Recognition of a helix-turn-helix protein by a nanobody

The target was an HTH cro/C1-type domain-containing protein, possibly just one domain of it, and the binder was a 126-residue nanobody.

Target sequence: MIKLTRLKEMIAEKGQTYKKCAAVIHVSPQTFTKKMHGSSMFGIEEANNLGDFLGMTGKEKIDIFLS

Starting nanobody: QVQLVESGGGLVQAGGSLRLSCAASGRTSSIFAVGWFRQAPGKEREIVGAIIWRGGNTYYADSVRGRVTISRDYAQNTVYLQMNSLKPEDTAVYYCAATTLILQHLSDLSGNVHYWGQGTQVTVSS

Modelled complex:
Amino acid sequence: MIKLTRLKEMIAEKGQTYKKCAAVIHVSPQTFTKKMHGSSMFGIEEANNLGDFLGMTGKEKIDIFLS
Amino acid sequence: QVQLVESGGGLVQAGGSLRLSCAASGRTSSIFAVGWFRQAPGKEREIVGAIIWRGGNTYYADSVRGRVTISRDYAQNTVYLQMNSLKPEDTAVYYCAATTLILQHLSDLSGNVHYWGQGTQVTVSS
Repeated sequence: MIKLTRLKEMIAEKGQTYKKCAAVIHVSPQTFTKKMHGSSMFGIEEANNLGDFLGMTGKEKIDIFLS
Repeated sequence: QVQLVESGGGLVQAGGSLRLSCAASGRTSSIFAVGWFRQAPGKEREIVGAIIWRGGNTYYADSVRGRVTISRDYAQNTVYLQMNSLKPEDTAVYYCAATTLILQHLSDLSGNVHYWGQGTQVTVSS
């Protein structure tokens, strides 16, 4: 289960926007918003790239995306 | 892009065993999970089971529970389906499938396949 609430908090803590996050994983801002609401799924490469952009450790990536 | 190629199908006697292979190539880093499906004559294609590519967690459909094992070999980018105690009802075309999506439950692979193999025929004679 993806911890979407924690992911939203982390995006805000890092001073990032959904628009920038969307660009990082090569989706539209609309698509990124759907992913953040659970209406669309993250791909494994998308999760990895977003985690790297937000400075996540490997442990954090597993906790947020793969728990 | 990911390509999946199944092998190992054939004719086997009831009660026998068979191991199918699914070789993945291309952008295999994009794969979250690989599964096996089968389609018997006149029936809908159904999931047999699945495995998370990196974590190794597995899921098995009730219809095959206790008779099949799914495993993987990272060095060969290959997923295996070991089938034991085969029955004539197991006769089907078996397909390898992969998803790039992070699934909450591996049973959700049925609605979220991105790549299919060509299929391999398994025939179980009495």

The initial site comprised target loop residues Met41, Phe42 and Gly43, helical Ile44, its neighbour Glu45, and Leu66 near the C-terminus. From the binder's CDR3, Thr100 and Ile102 formed backbone hydrogen bonds with Ile44 and Phe42, respectively, while Leu101 and Asn112 rested against Met41. From CDR1, Phe32 met Ile44, and Arg27, Ser29 and Ser30 gathered around Glu45. Numbering is sequential along each chain and follows no antibody scheme.

Each step made one substitution in the incumbent, the best binder so far. All structures and outcomes came from computational prediction, and none was measured.

1. I102L was evaluated for its effect on binding, and the prediction was unfavorable. Binder Ile102 had lain against target Phe42, Gly43, Ile44 and Leu66. Leucine kept the backbone hydrogen bond but exchanged Gly43 and Leu66 for Phe65. Since the two side chains are isomers, the site apparently distinguished shape as well as hydrophobicity.

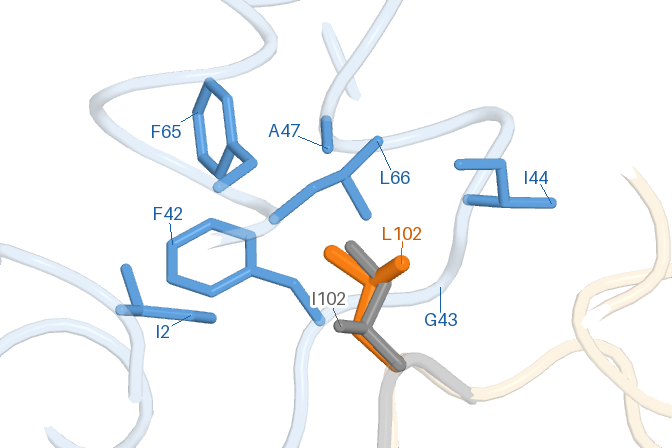
I102L beside target Phe42, Gly43, Ile44, Phe65 and Leu66, with the old side chain gray, the new one orange and target residues blue. Here and below, any dashes link polar atoms that lie close in one sampled model; some don't hold up in repeat predictions, and the text doesn't count them.

2. In predicted binding, the S30W variant was impaired. Tryptophan touched target Glu45 as serine had, but the salt bridge from binder Arg27 to Glu45 disappeared. The bulky ring may have disturbed this polar cluster, and new CDR3 contacts with target Ile2 and Met41 did not compensate.

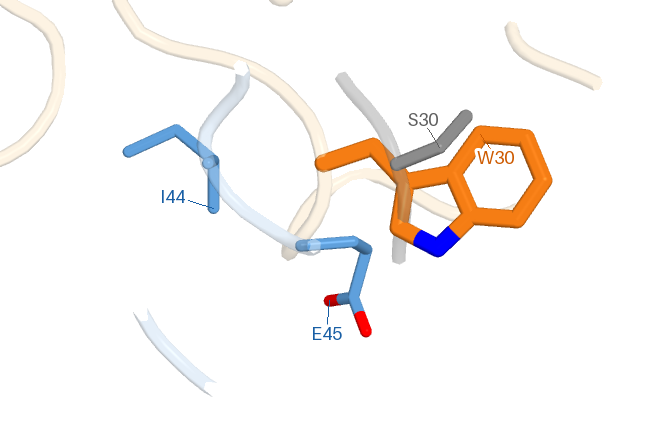
S30W with target Ile44 and Glu45.

3. The I102W variant was expected to bind far less avidly than the incumbent. It could not be placed reliably on the target, so its contacts could not be read. An indole was plausibly too large for the space that isoleucine occupied.

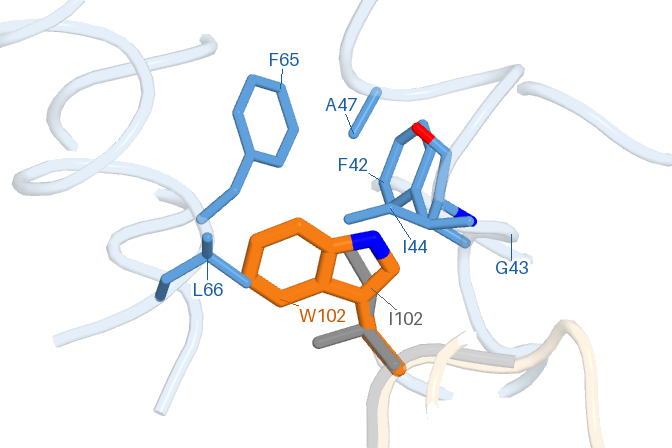
I102W laid onto the earlier design's pose, with target Phe42, Ile44, Ala47, Phe65 and Leu66.

4. Once S30T was made, the modelled interaction was undermined. Serine had packed against target Glu45, whereas threonine only grazed it and Ile44. The CDR3 gains of step 2 recurred, and this time the salt bridge survived. Both results suggested that a small residue suited position 30 in this pose.

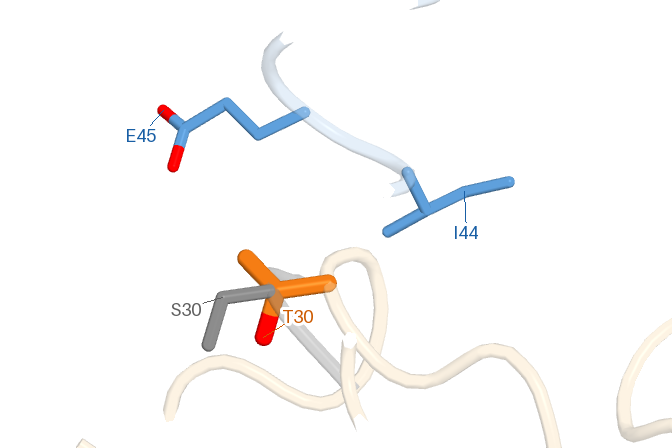
S30T with target Ile44 and Glu45.

5. The binder with R54L was a stronger predicted hit than the incumbent and replaced it. Neither residue at this CDR2 position touched the target steadily, although binder Leu103 gained contact with target Met41. Removing a flexible, charged side chain may have helped indirectly, but the local contacts did not explain the gain.

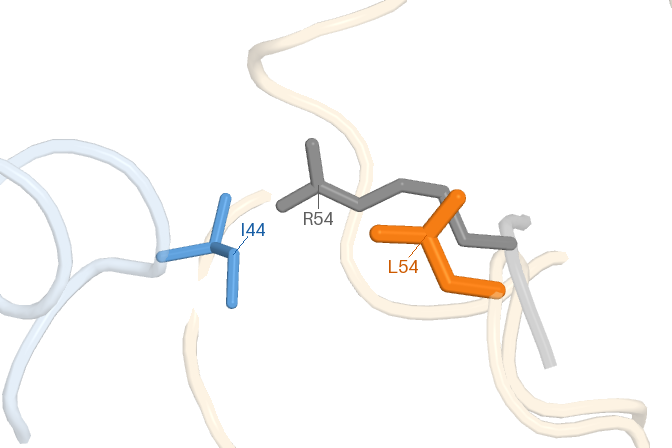
R54L with target Ile44.

6. Per the model, L101Y probably enhanced recognition, and it was carried forward. Tyrosine lay against target Met41 as leucine had, while binder Ile102 lost its packing against Phe42. Aromatic rings associate well with methionine's polarizable sulfur, so the benefit may have come from a better match to the same partner.

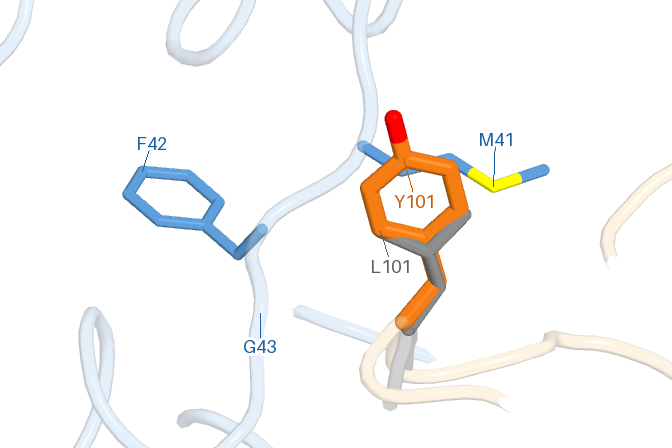
L101Y with target Met41, Phe42 and Gly43.

7. G55S was assessed for its effect on binding, and the computed verdict was favorable, making it the incumbent. Glycine had made no lasting contact, whereas serine packed against target Leu66 and hydrogen-bonded to its backbone. The pose shifted: binder Ile52 and Leu54 also reached Leu66, Phe32 met target Met1, and Arg27, Ser29 and Ser30 let go of Glu45. A small polar anchor with hydrophobic neighbours appeared to be worth more than the charged contact it displaced.

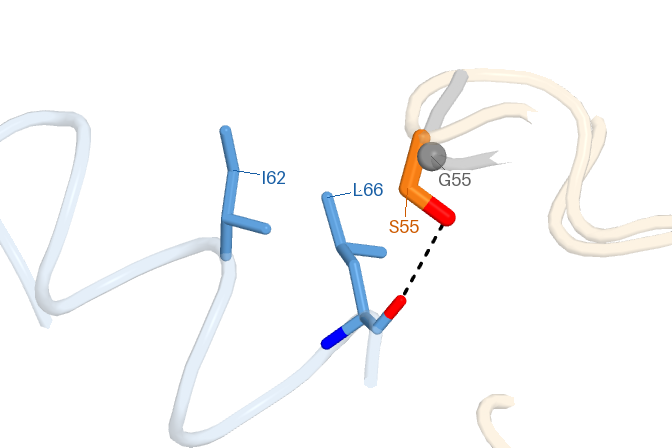
G55S with target Ile62 and Leu66, the old binder laid onto the new pose.

8. In modelled binding, the I102G variant was severely impaired. Binder Ile102 had by then nestled among target Ile2, Phe42, Gly43, Ile44 and Phe65. Glycine preserved only the backbone hydrogen bond to Phe42, and binder Leu103 and Gln104 lost their packing against Met41 and Ile2. Backbone pairing alone seemed a poor substitute for filling this hydrophobic pocket.

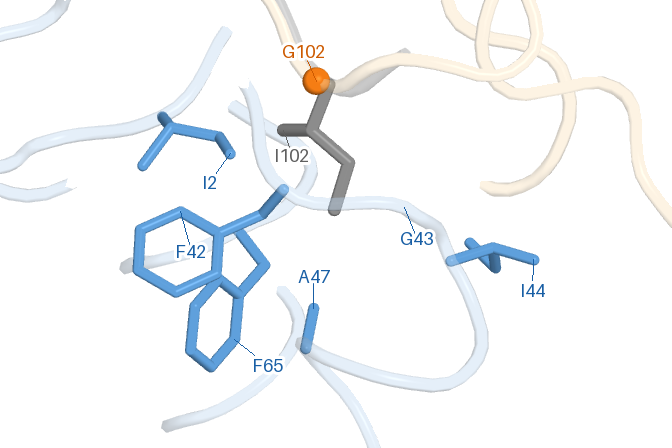
I102G with target Ile2, Phe42, Gly43, Ile44 and Phe65.

9. The Y101Q variant was predicted to bind much less avidly than the incumbent. Glutamine still touched target Met41, but binder Ile52 and Ser55 left Leu66, and the salt bridge to Glu45 returned. Tyrosine, leucine and glutamine all reached Met41, which suggested that the ring's broad face mattered more than contact as such.

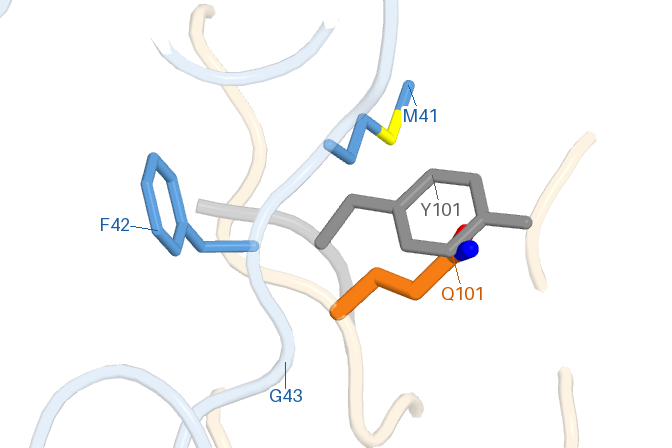
Y101Q with target Met41, Phe42 and Gly43.

10. Once N57R was made, the computed interaction was greatly weakened. Asparagine had brushed target Leu66 and Ser67, while arginine only skimmed Met1. Binder Ile52 and Leu54 came away from Leu66, and Ser55 lost its hydrogen bond. The long cationic side chain perhaps could not fit beside the target's C-terminus.

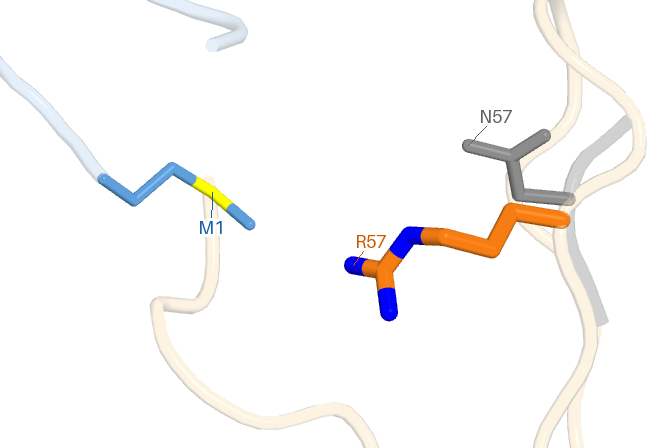
N57R with target Met1, the old binder laid onto the new pose.

11. The binder with N112W was a far weaker predicted hit than the incumbent. Tryptophan retained asparagine's contact with target Met41, but the pose shifted, restoring the CDR1 contacts with Glu45 at the expense of packing against Met1 and Leu66. An aromatic ring near methionine was thus no general remedy, and here its bulk may have levered the binder aside.

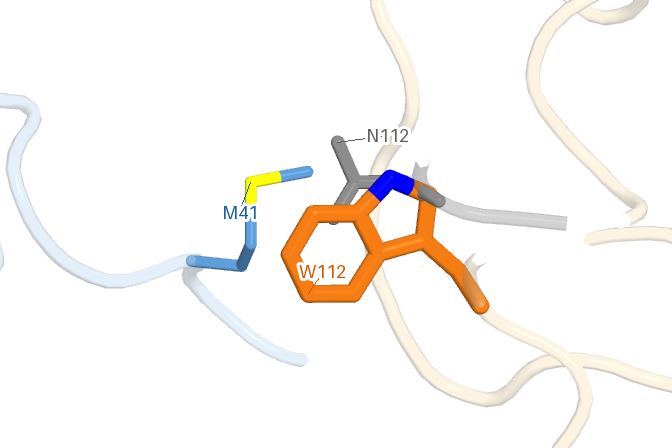
N112W with target Met41.

12. Per the model, S55W probably impaired recognition, and by a wide margin. Tryptophan reached target Ile62 as well as Leu66 but forfeited serine's hydrogen bond. The pose moved, separating binder Ile52 and Leu54 from Leu66, and Phe32 from Met1. The large side chain seemingly denied its neighbours a close approach.

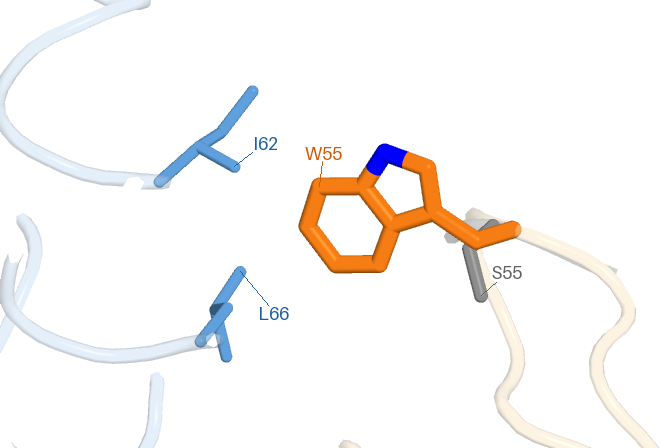
S55W with target Ile62 and Leu66, the old binder laid onto the new pose.

13. I31L was evaluated for its effect on binding, and the prediction was favorable, so it was kept. Both isomers at this CDR1 position merely grazed target Ile44. The contacts offered no explanation for the improvement.

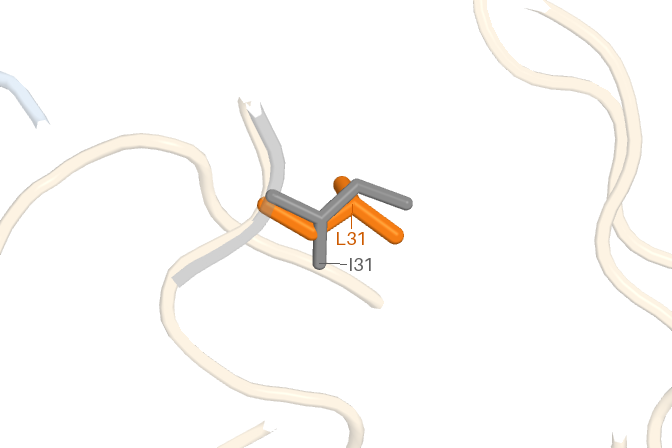
I31L, with no target residue close enough to be drawn.

14. In predicted binding, the Y59F variant was essentially unchanged, and the incumbent stood. Phenylalanine kept the contact with target Met1 but lacked the hydroxyl that had bonded to the backbone of Ser67. Binder Ile52 also left Met1, and Asn57 left Ser67. These interactions apparently added little, the hydrogen bond perhaps because water could replace it.

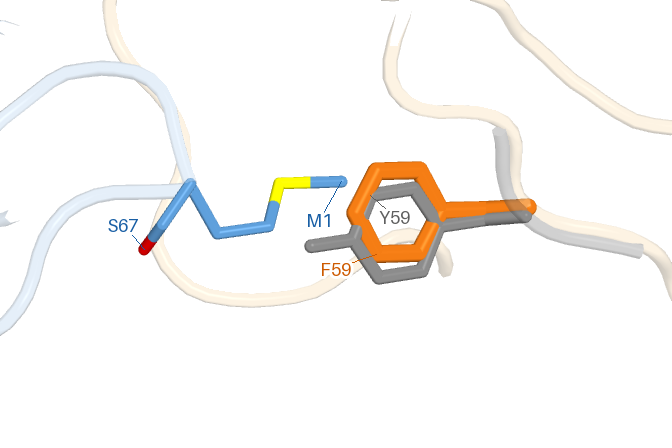
Y59F with target Met1 and Ser67.

15. The L31F variant was expected to bind about as well as the incumbent and was not adopted. Like leucine, phenylalanine scarcely reached target Ile44, although binder Leu106 gained contact with Met1. The position seemed to have room for a ring but little for it to rest on.

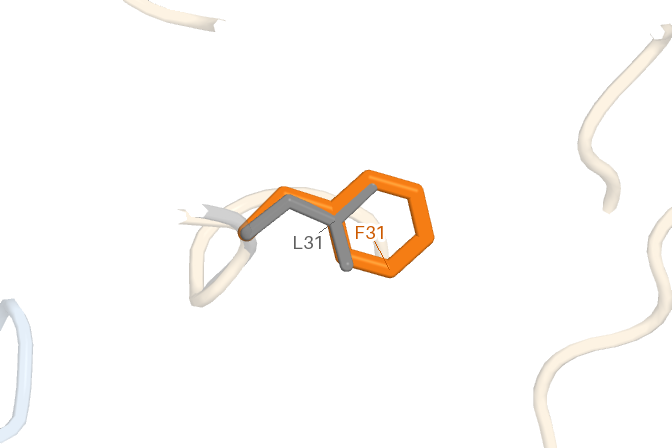
L31F, with no target residue near enough to be shown.

16. Once N57Y was made, the modelled interaction was sharply undermined. Asparagine had rested against target Ser67, whereas tyrosine found no steady partner. Binder Phe32 and Ile52 lost Met1, Ile52 also lost Leu66, and the Glu45 salt bridge re-formed. As with arginine, added bulk was the likely difficulty.

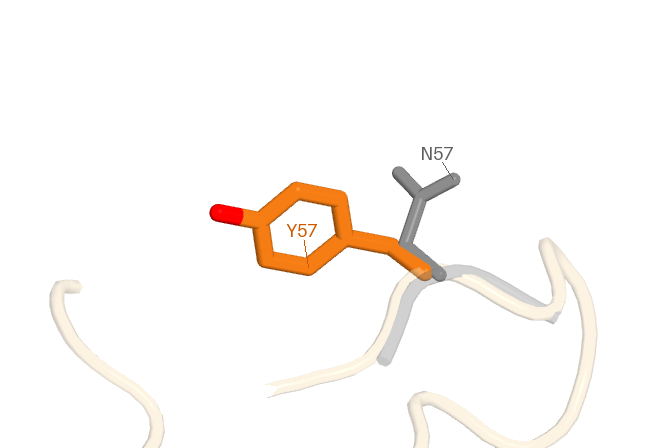
N57Y, the old binder laid onto the new pose, with no target residue close enough to be drawn.

The best design overall was I31L/R54L/G55S/L101Y. It was predicted to bind far better than the starting nanobody, and its interface was modelled with confidence.

Final nanobody: QVQLVESGGGLVQAGGSLRLSCAASGRTSSLFAVGWFRQAPGKEREIVGAIIWLSGNTYYADSVRGRVTISRDYAQNTVYLQMNSLKPEDTAVYYCAATTYILQHLSDLSGNVHYWGQGTQVTVSS

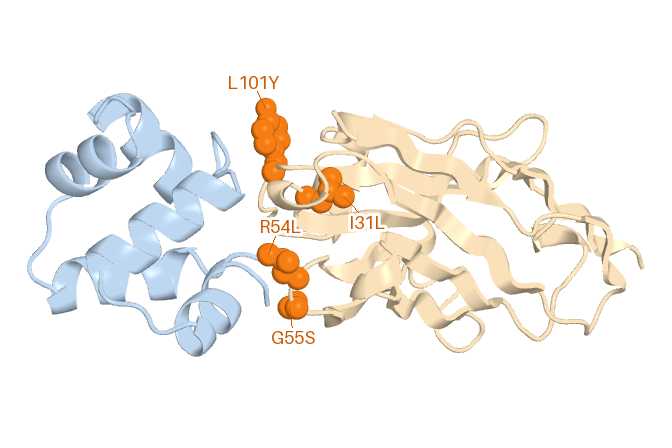
The final complex, with the target pale blue, the binder pale orange and the side chains that differ from the start as orange spheres.

The predictions favored a CDR3 that paired its backbone with target Phe42 and Ile2, through binder Ile102 and Leu103. Position 102 called for isoleucine in the pocket lined by target Ile2, Phe42, Gly43, Ile44 and Phe65, with leucine faring worse and glycine and tryptophan far worse. Against target Met41, tyrosine was preferred at binder position 101, and asparagine over tryptophan at 112.

They also favored a CDR2 held close to the target's termini, with a small hydrogen-bonding serine at 55, hydrophobic Ile52 and Leu54 against target Leu66, and a compact asparagine at 57. Tyrosine or phenylalanine served at binder position 59, and leucine or phenylalanine at 31 in CDR1. The changes to avoid were glutamine at 101, bulky residues at 55, 57 and 112, and, at least in the starting pose, enlargement of Ser30. Regaining the salt bridge to target Glu45 never made up for a looser predicted hold on Leu66.